Nanobody variants against the Msr0466 protein from Phyllobacteriaceae

Target sequence, Msr0466 (possibly one domain of the protein): MTDDEMKAVFALRHVRARIMGVVDAREHKGAQIEDRYLGQAIAFIAQAPMDGFDVRAAVVLYGERGNESLRAQDCAQLWAKYGKTIAEN

Starting nanobody, numbered sequentially along the chain: QWQLVESGGGLVQAGGSLRLSCTASGFTLTPPFMGWYRQTAGNEREWVAFIASDGSTNYADSVKGRFTISRDNAKNTVYLQMNSLKPEDTAVYYCATIPSQDDPDFSWGQGTPVTVSS

Structure prediction before any mutation:
Amino acid sequence: MTDDEMKAVFALRHVRARIMGVVDAREHKGAQIEDRYLGQAIAFIAQAPMDGFDVRAAVVLYGERGNESLRAQDCAQLWAKYGKTIAEN
Amino acid sequence: QWQLVESGGGLVQAGGSLRLSCTASGFTLTPPFMGWYRQTAGNEREWVAFIASDGSTNYADSVKGRFTISRDNAKNTVYLQMNSLKPEDTAVYYCATIPSQDDPDFSWGQGTPVTVSS
């Protein structure tokens, strides 16, 4: 992601987001689904591998135009740039 | 204020097939991602599959090779073809897309129940 793209996502951190494609690696099943704010979804995905989740197929969905989505590598970049600030209220 | 309507659930014997449908309405544009979740009583929802606007697909390991997600953009409809069904596939199946920003509970359909008997 470019710096401008990351700034645009950061500005939307309080919109609602949905997470798809997360697998609980211990149970080999799709993980619990809890919708949350975009910044909180980014934080979850960036930290999920340390918590025993497989996020290789994961996507974070937000926005109303139908093309706003983030993959695990996008979440990792946003987390590295903003840290906890992206998930704060 | 979009709406999602699931259909096609029912009772089927193990080894059988079902095709679920999900129709989306109320969007200004065609949703870019649509997917399926399932939930058994007393458990959390489990992600099953999704399809992106470019036609790319992803599946949970538990259903790979048995389930196929497909899309008809002209009808704003996504299908889940479920083959080689097992009793552990018994669940209520929910369609999902981008969350509504106007609805605090986010847009989930009512679900379509699937029962796979042994």

Nothing here is measured in a laboratory; every structure and every effect is a computed prediction.

On this prediction, Pro32→Leu would make binding much weaker. In the starting nanobody, Pro32 of CDR1 rests against target Gly66, whereas the leucine mutant has no reliable placement on the target. The rigid proline may help shape the loop in this sequence context. The starting design remains the incumbent.

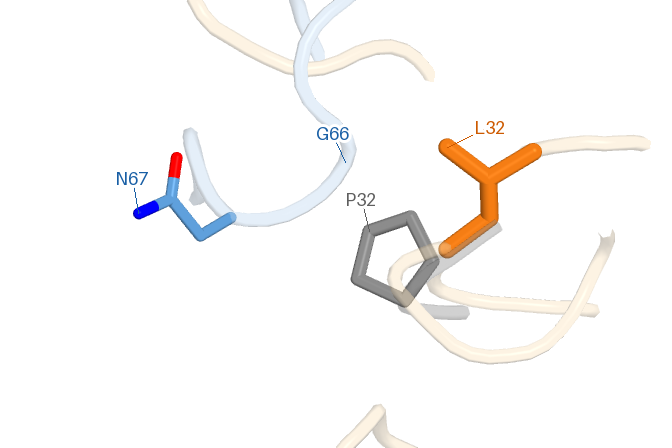
Pro32→Leu laid onto the earlier pose near target Gly66 and Asn67, with the old side chain gray, the new one orange and target residues blue. Dashes in these pictures mark polar contacts in a single prediction; only those that persist from model to model count as bonds in the text.

The expected effect of Pro31→Gly + Ile98→Tyr on affinity is beneficial. Position 31 in CDR1 makes no lasting target contact with either residue. In CDR3, Ile98 touches target Leu61 and Glu64, while the larger tyrosine spreads across Leu61, Tyr62, Gly66, Asn67 and Glu68. Broader packing or a more flexible CDR1 could be responsible, and this mutant cannot separate them. Both changes enter the incumbent.

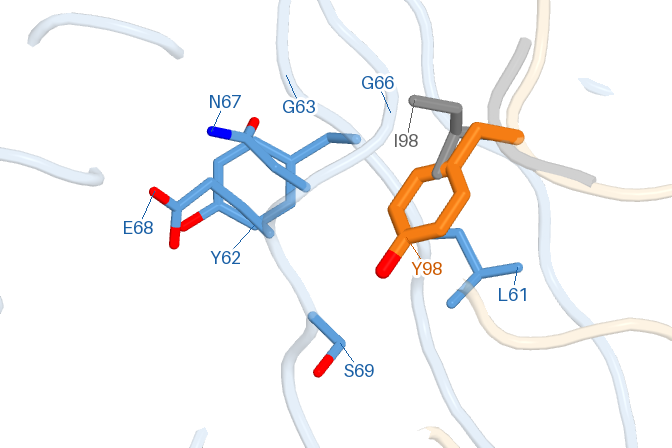
Ile98→Tyr among target Leu61, Tyr62, Gly66, Asn67 and Glu68.

Ser100→Asp + Gln101→Trp appears to impair modelled binding severely. Both original CDR3 residues hydrogen-bond with target Arg16, Ser100 through its own backbone and Gln101 to the arginine's backbone. The mutant finds no dependable pose. Tryptophan may be a poor substitute for the glutamine amide, but the added charge could also contribute.

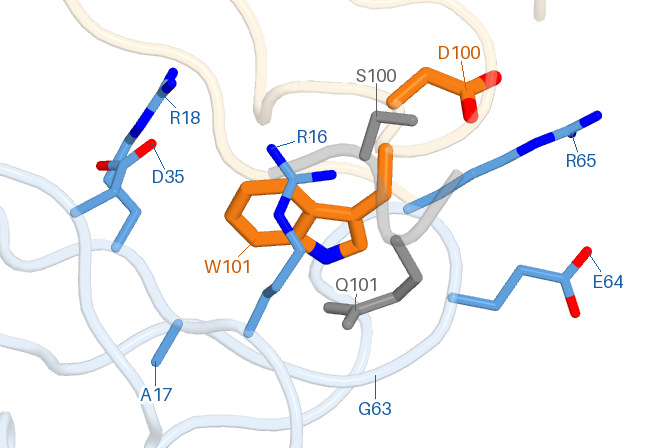
Ser100→Asp + Gln101→Trp near target Arg16, Arg18, Asp35 and Glu64.

As computed, Gln101→Tyr + Asp105→Trp would make binding far weaker. The pair removes the amide that bonds to target Arg16 and adds a bulky ring at a CDR3 position with no consistent target contact. No convincing complex results, and the loss cannot be assigned to either change.

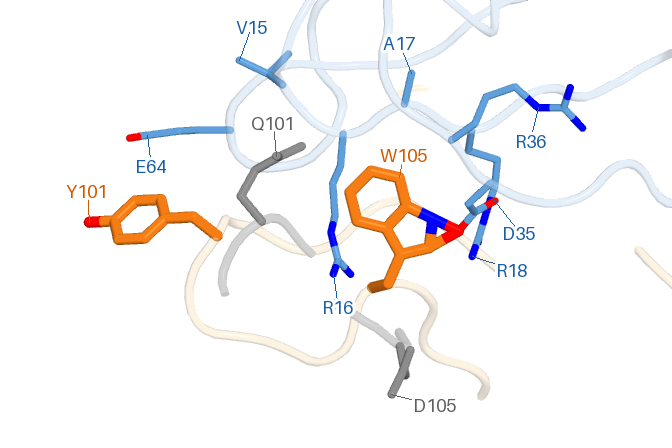
Gln101→Tyr + Asp105→Trp near target Arg16, Asp35, Arg36 and Glu64.

For Tyr98→Ile + Gln101→Tyr, the predicted effect on affinity is strongly detrimental. The incumbent uses these residues to reach the target's Leu61 patch and Arg16, and the mutant cannot be placed with confidence. Because Ile98 supports an interface in the starting design, suspicion falls more on position 101, although that change is not isolated.

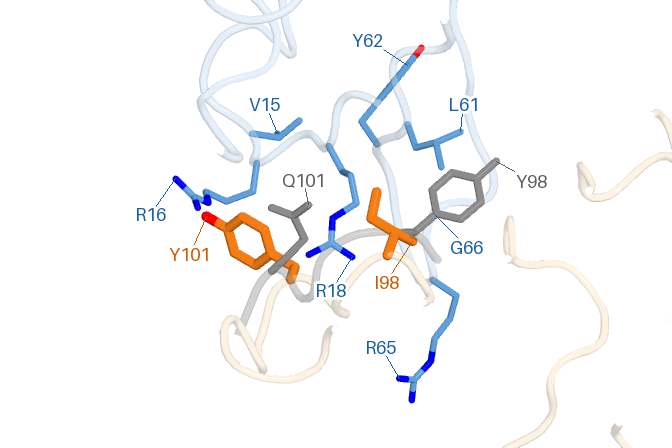
Tyr98→Ile + Gln101→Tyr near target Arg16, Leu61, Tyr62 and Gly66.

Tyr98→Asp appears to impair predicted binding greatly. A short carboxylate replaces the ring lying on target Leu61 and Tyr62, and the complex is no longer well defined. A likely reason is the cost of burying a negative charge on a partly nonpolar surface close to target Glu68.

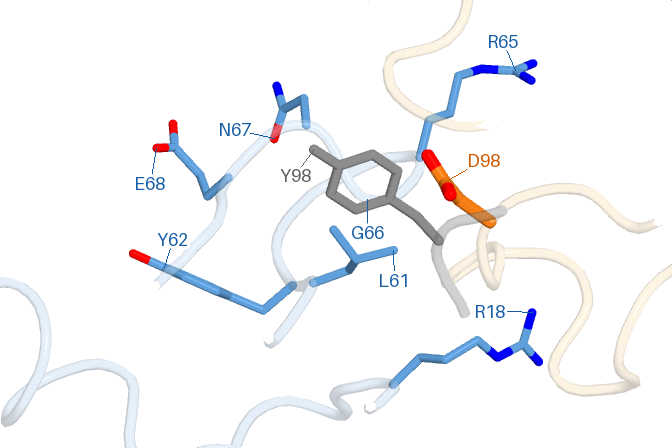
Tyr98→Asp beside target Leu61, Tyr62 and Glu68.

On this prediction, Asp103→Leu would weaken binding sharply. Asp103 in CDR3 only grazes target Arg16, yet the leucine mutant lacks a credible pose. So small a contact does not explain the loss; an influence on loop shape or charge is possible.

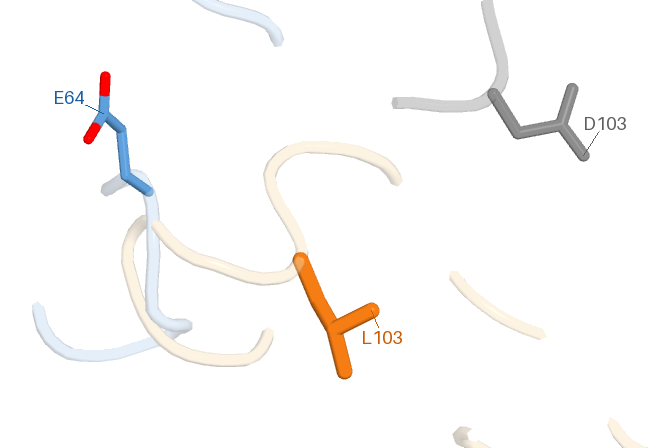
Asp103→Leu laid onto the earlier pose near target Glu64.

The computed effect of Asn58→Ile on affinity is highly detrimental. Both side chains at this CDR2 position touch target Ala57, but contacts disappear elsewhere. Binder Tyr37 loses its hydrogen bond to the backbone of target Ile19, binder Glu46 leaves target Lys29, and binder Tyr98 leaves target Tyr62. The branched isoleucine may shift how the whole nanobody sits.

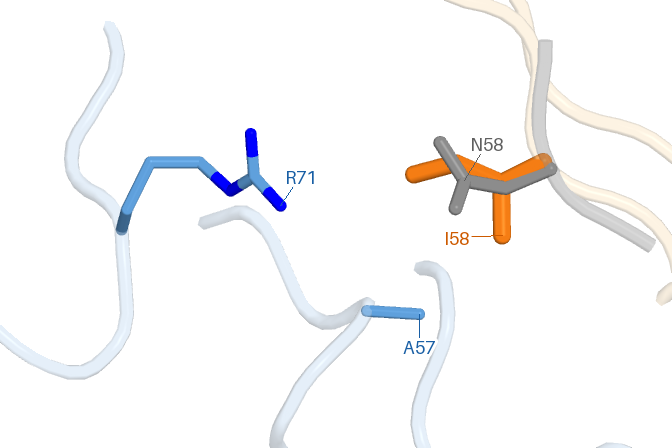
Asn58→Ile beside target Ala57 and Arg71.

Asp105→Thr appears to impair modelled binding severely. Asp105 has no persistent partner on the target, so direct contacts do not explain why the mutant fails to settle into a pose. As at position 103, the aspartate may support the conformation of CDR3.

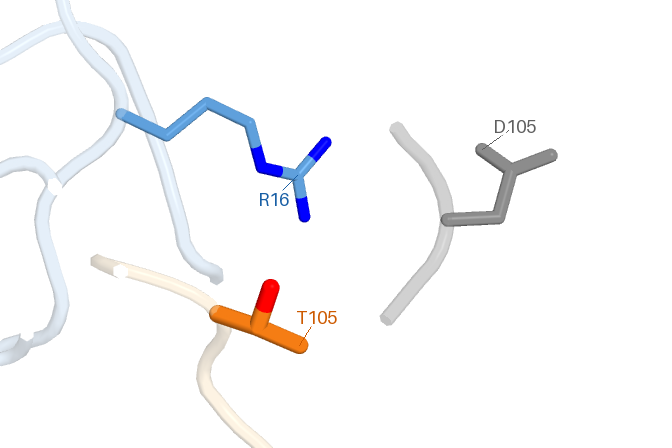
Asp105→Thr laid onto the earlier pose near target Arg16.

As modelled, Pro99→Lys would make binding much weaker. Pro99 in CDR3 lies along target Arg16, Ala17 and Arg18, and the mutant has no trustworthy placement. Lysine frees a constrained backbone and brings positive charge toward two arginines, either of which could be unfavorable.

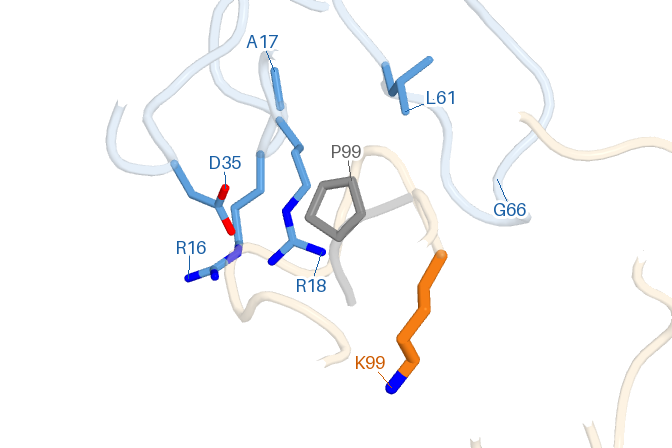
Pro99→Lys laid onto the earlier pose near target Arg16, Ala17 and Arg18.

For Tyr98→Ala, essentially no effect on affinity is expected. Alanine keeps only the contact with target Leu61, while binder Phe27 gains one with target Arg65. The ring's wider packing therefore seems dispensable or replaceable, which cautions against crediting tyrosine alone for the earlier gain. The incumbent retains Gly31 and Tyr98.

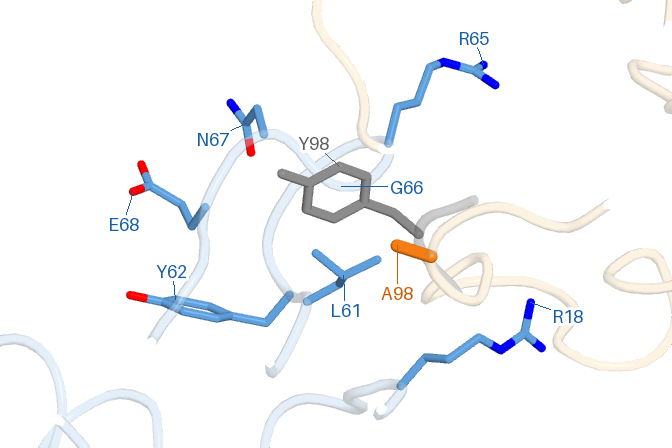
Tyr98→Ala near target Leu61, Tyr62, Arg65 and Gly66.

Asn58→Leu + Gln101→Leu appears to impair predicted binding greatly. The amides that meet target Ala57 and Arg16 both become nonpolar side chains, and no clear pose emerges. Leucine cannot reproduce the side-chain hydrogen bond of Gln101, but position 58 is also sensitive, so either change could be responsible.

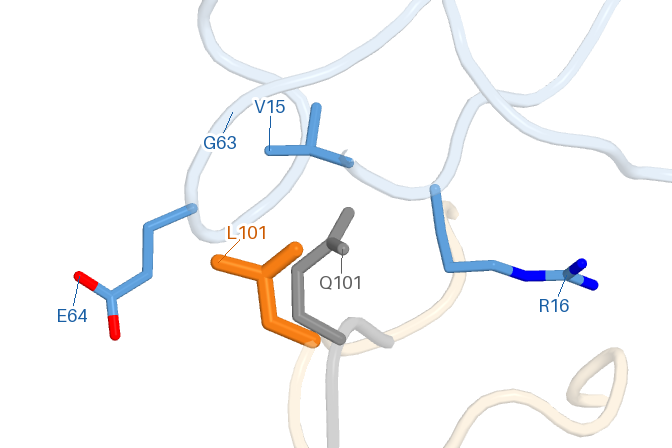
Gln101→Leu near target Val15, Arg16, Gly63 and Glu64.

On this prediction, Phe50→Gly + Gln101→Tyr would make binding far weaker. Phe50 in CDR2 covers target Met20, Gly21, Ala57 and Val59, and Gln101 holds target Arg16. The mutant has no reliable bound arrangement, plausibly because two separate parts of the interface are disturbed at once.

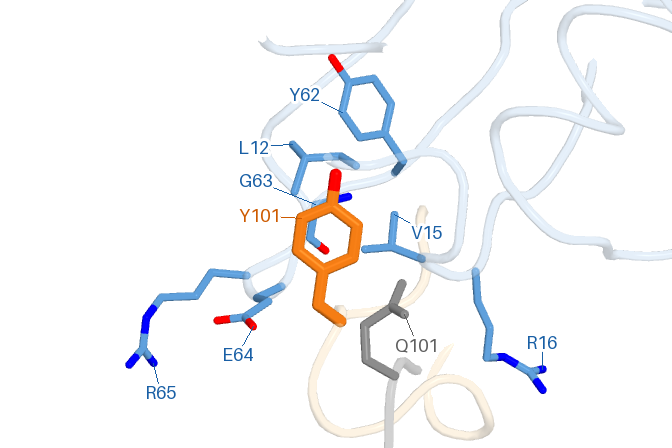
Gln101→Tyr laid onto the earlier pose near target Val15, Arg16, Tyr62 and Glu64.

The expected effect of Pro99→Tyr on affinity is detrimental. Tyr99 keeps none of proline's contacts with target Arg16, Ala17 and Arg18. Binder Tyr98 instead bonds to the backbone of target Arg16 and touches Arg18 and Arg65, while binder Tyr37 loses its bond to target Ile19. This rearrangement seems to compensate only partly, and Pro99 stays.

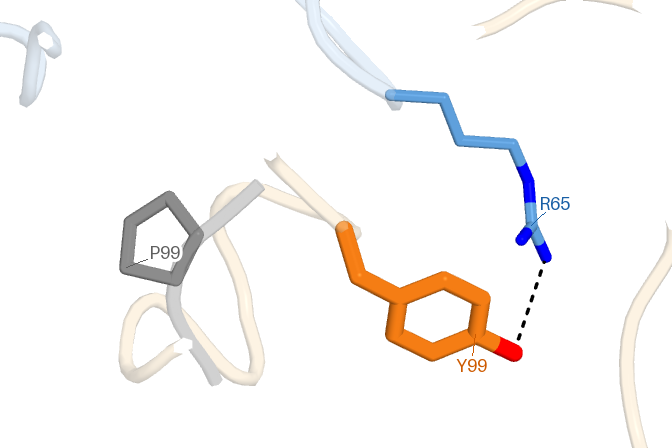
Pro99→Tyr near target Arg65, with the old binder laid onto the new pose.

Pro32→Leu, made in the current incumbent, appears to improve modelled binding. Pro32 only brushes target Gly66, and leucine lightly touches both Arg65 and Gly66. Elsewhere, binder Ala96 gains contact with target Arg18, and binder Phe106 with target Arg16 and Asp35. The same change fares badly in the starting design, so its effect depends on Gly31, Tyr98 or both; the adjacent glycine may let the loop accommodate it. Leu32 joins the incumbent.

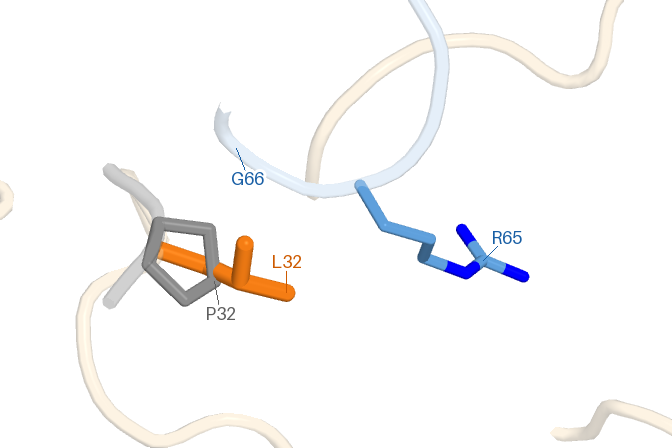
Pro32→Leu beside target Arg65 and Gly66.

As computed, Tyr98→Phe + Gln101→Ser would weaken binding sharply. Phe98 keeps target Leu61, Tyr62 and Gly66 and adds Arg16, Ala17, Arg18 and Arg65. However, the short Ser101 loses glutamine's hold on target Arg16 and Glu64, binder Tyr37 parts from target Ile19 and Met20, and binder Asp61 approaches the like-charged target Asp54. Wider ring packing apparently cannot offset these shifts, and neither change is kept.

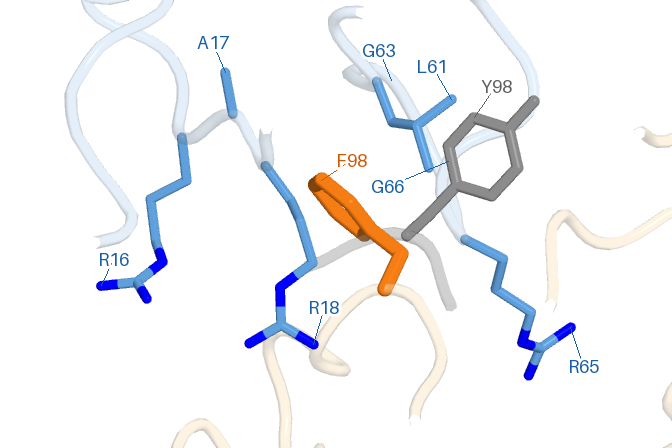
Tyr98→Phe among target Arg16, Arg18, Leu61, Arg65 and Gly66.

For Leu32→Met, little or no effect on affinity is expected. The flexible methionine sits more firmly against target Gly66 than leucine does, but the backbones of binder Gln101 and Asp103 lose their hydrogen bonds to target Arg16. These differences may roughly cancel, and the incumbent keeps Leu32.

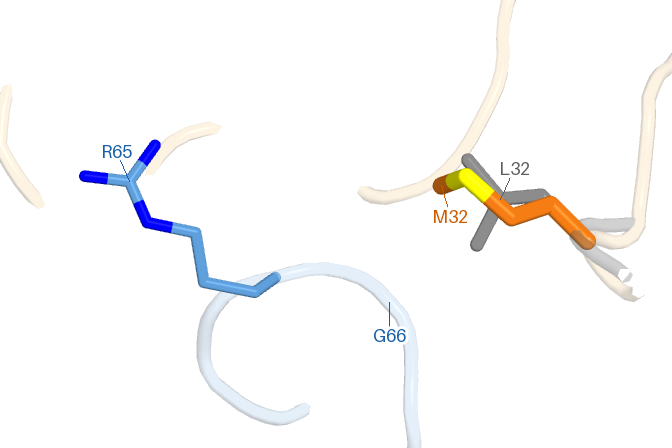
Leu32→Met beside target Arg65 and Gly66.

Phe50→Gln appears to improve predicted binding. The phenyl ring lies against target Met20, Gly21 and Val59, whereas glutamine hydrogen-bonds to the backbones of target Gly21 and Ala57. Framework Trp47 also gains a backbone-to-backbone bond with target Gly30, although some CDR3 contacts with target Arg16 and Arg18 lapse. The amide probably satisfies polar backbone groups that a ring can only cover. Gln50 is carried forward.

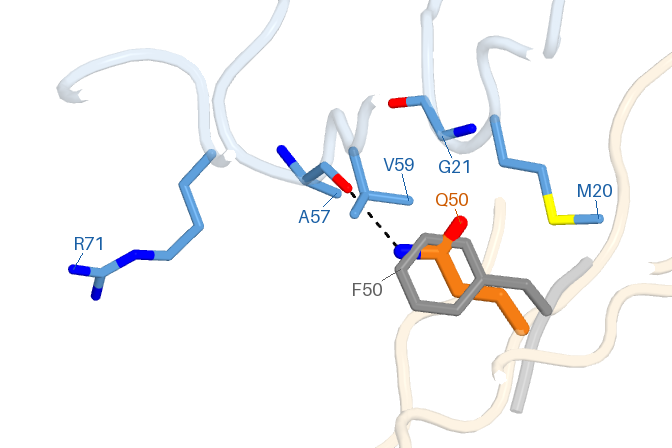
Phe50→Gln among target Met20, Gly21, Ala57 and Val59.

On this prediction, Gln50→Gly would make binding much weaker. Without a side chain, position 50 loses its bonds to target Gly21 and Ala57 and makes no stable contact in their place. This supports the inference that the amide bridges these two target segments, and Gln50 is retained.

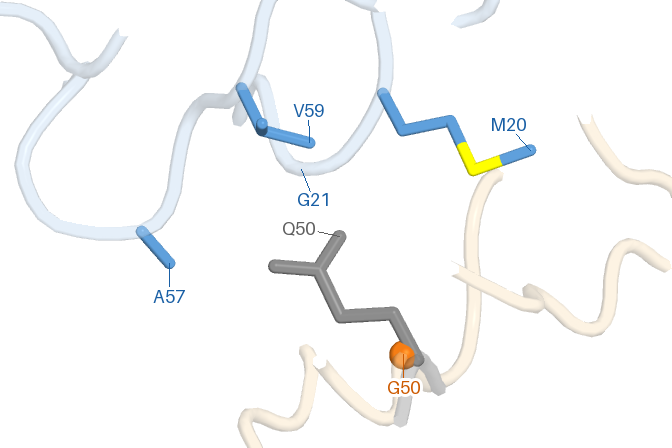
Gln50→Gly near target Met20, Gly21, Ala57 and Val59.

The best design overall carries Pro31→Gly + Pro32→Leu + Phe50→Gln + Ile98→Tyr. It is predicted to bind far better than the starting nanobody, and its interface is modelled with confidence.

Final sequence: QWQLVESGGGLVQAGGSLRLSCTASGFTLTGLFMGWYRQTAGNEREWVAQIASDGSTNYADSVKGRFTISRDNAKNTVYLQMNSLKPEDTAVYYCATYPSQDDPDFSWGQGTPVTVSS

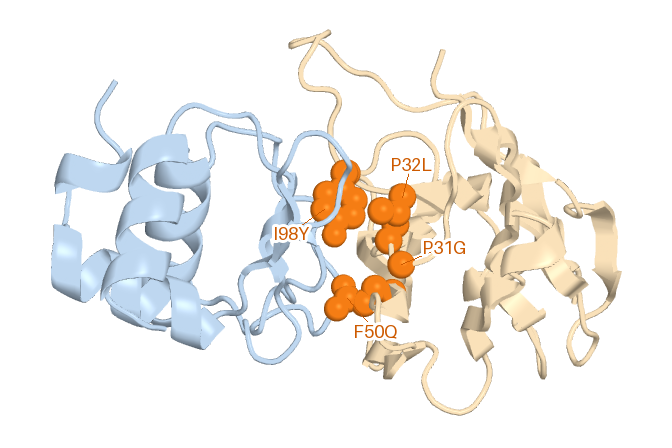
The final complex, with the target pale blue, the binder pale orange and the side chains that differ from the start as orange spheres.

The predictions favor a binder that hydrogen-bonds to this target's backbone and packs around those bonds. Binder Gln50 bridges target Gly21 and Ala57, and does better there than phenylalanine or glycine. In CDR3, Thr97, Pro99 and Gln101 engage the target from Arg16 to Arg18, with compact, rigid proline preferred at 99. Glutamine seems preferred at 101, since every mutant replacing it fares much worse, although each also carries a second change. Binder Phe33 covers target Val59, Leu61 and Ser69, and the backbones of framework Arg45 and Trp47 pair with target Gln32 and Gly30; these positions are not varied.

At binder position 98, beside target Leu61, the predictions favor an uncharged residue, with tyrosine and alanine about equal. At 32, near target Gly66, they favor leucine or methionine once Gly31 and Tyr98 are present. They argue against aspartate at 98, lysine or tyrosine at 99, glycine at 50 and a branched nonpolar residue in place of Asn58. They also favor keeping binder Asp103 and Asp105, where the replacements tried are costly even though these residues have little direct contact with the target.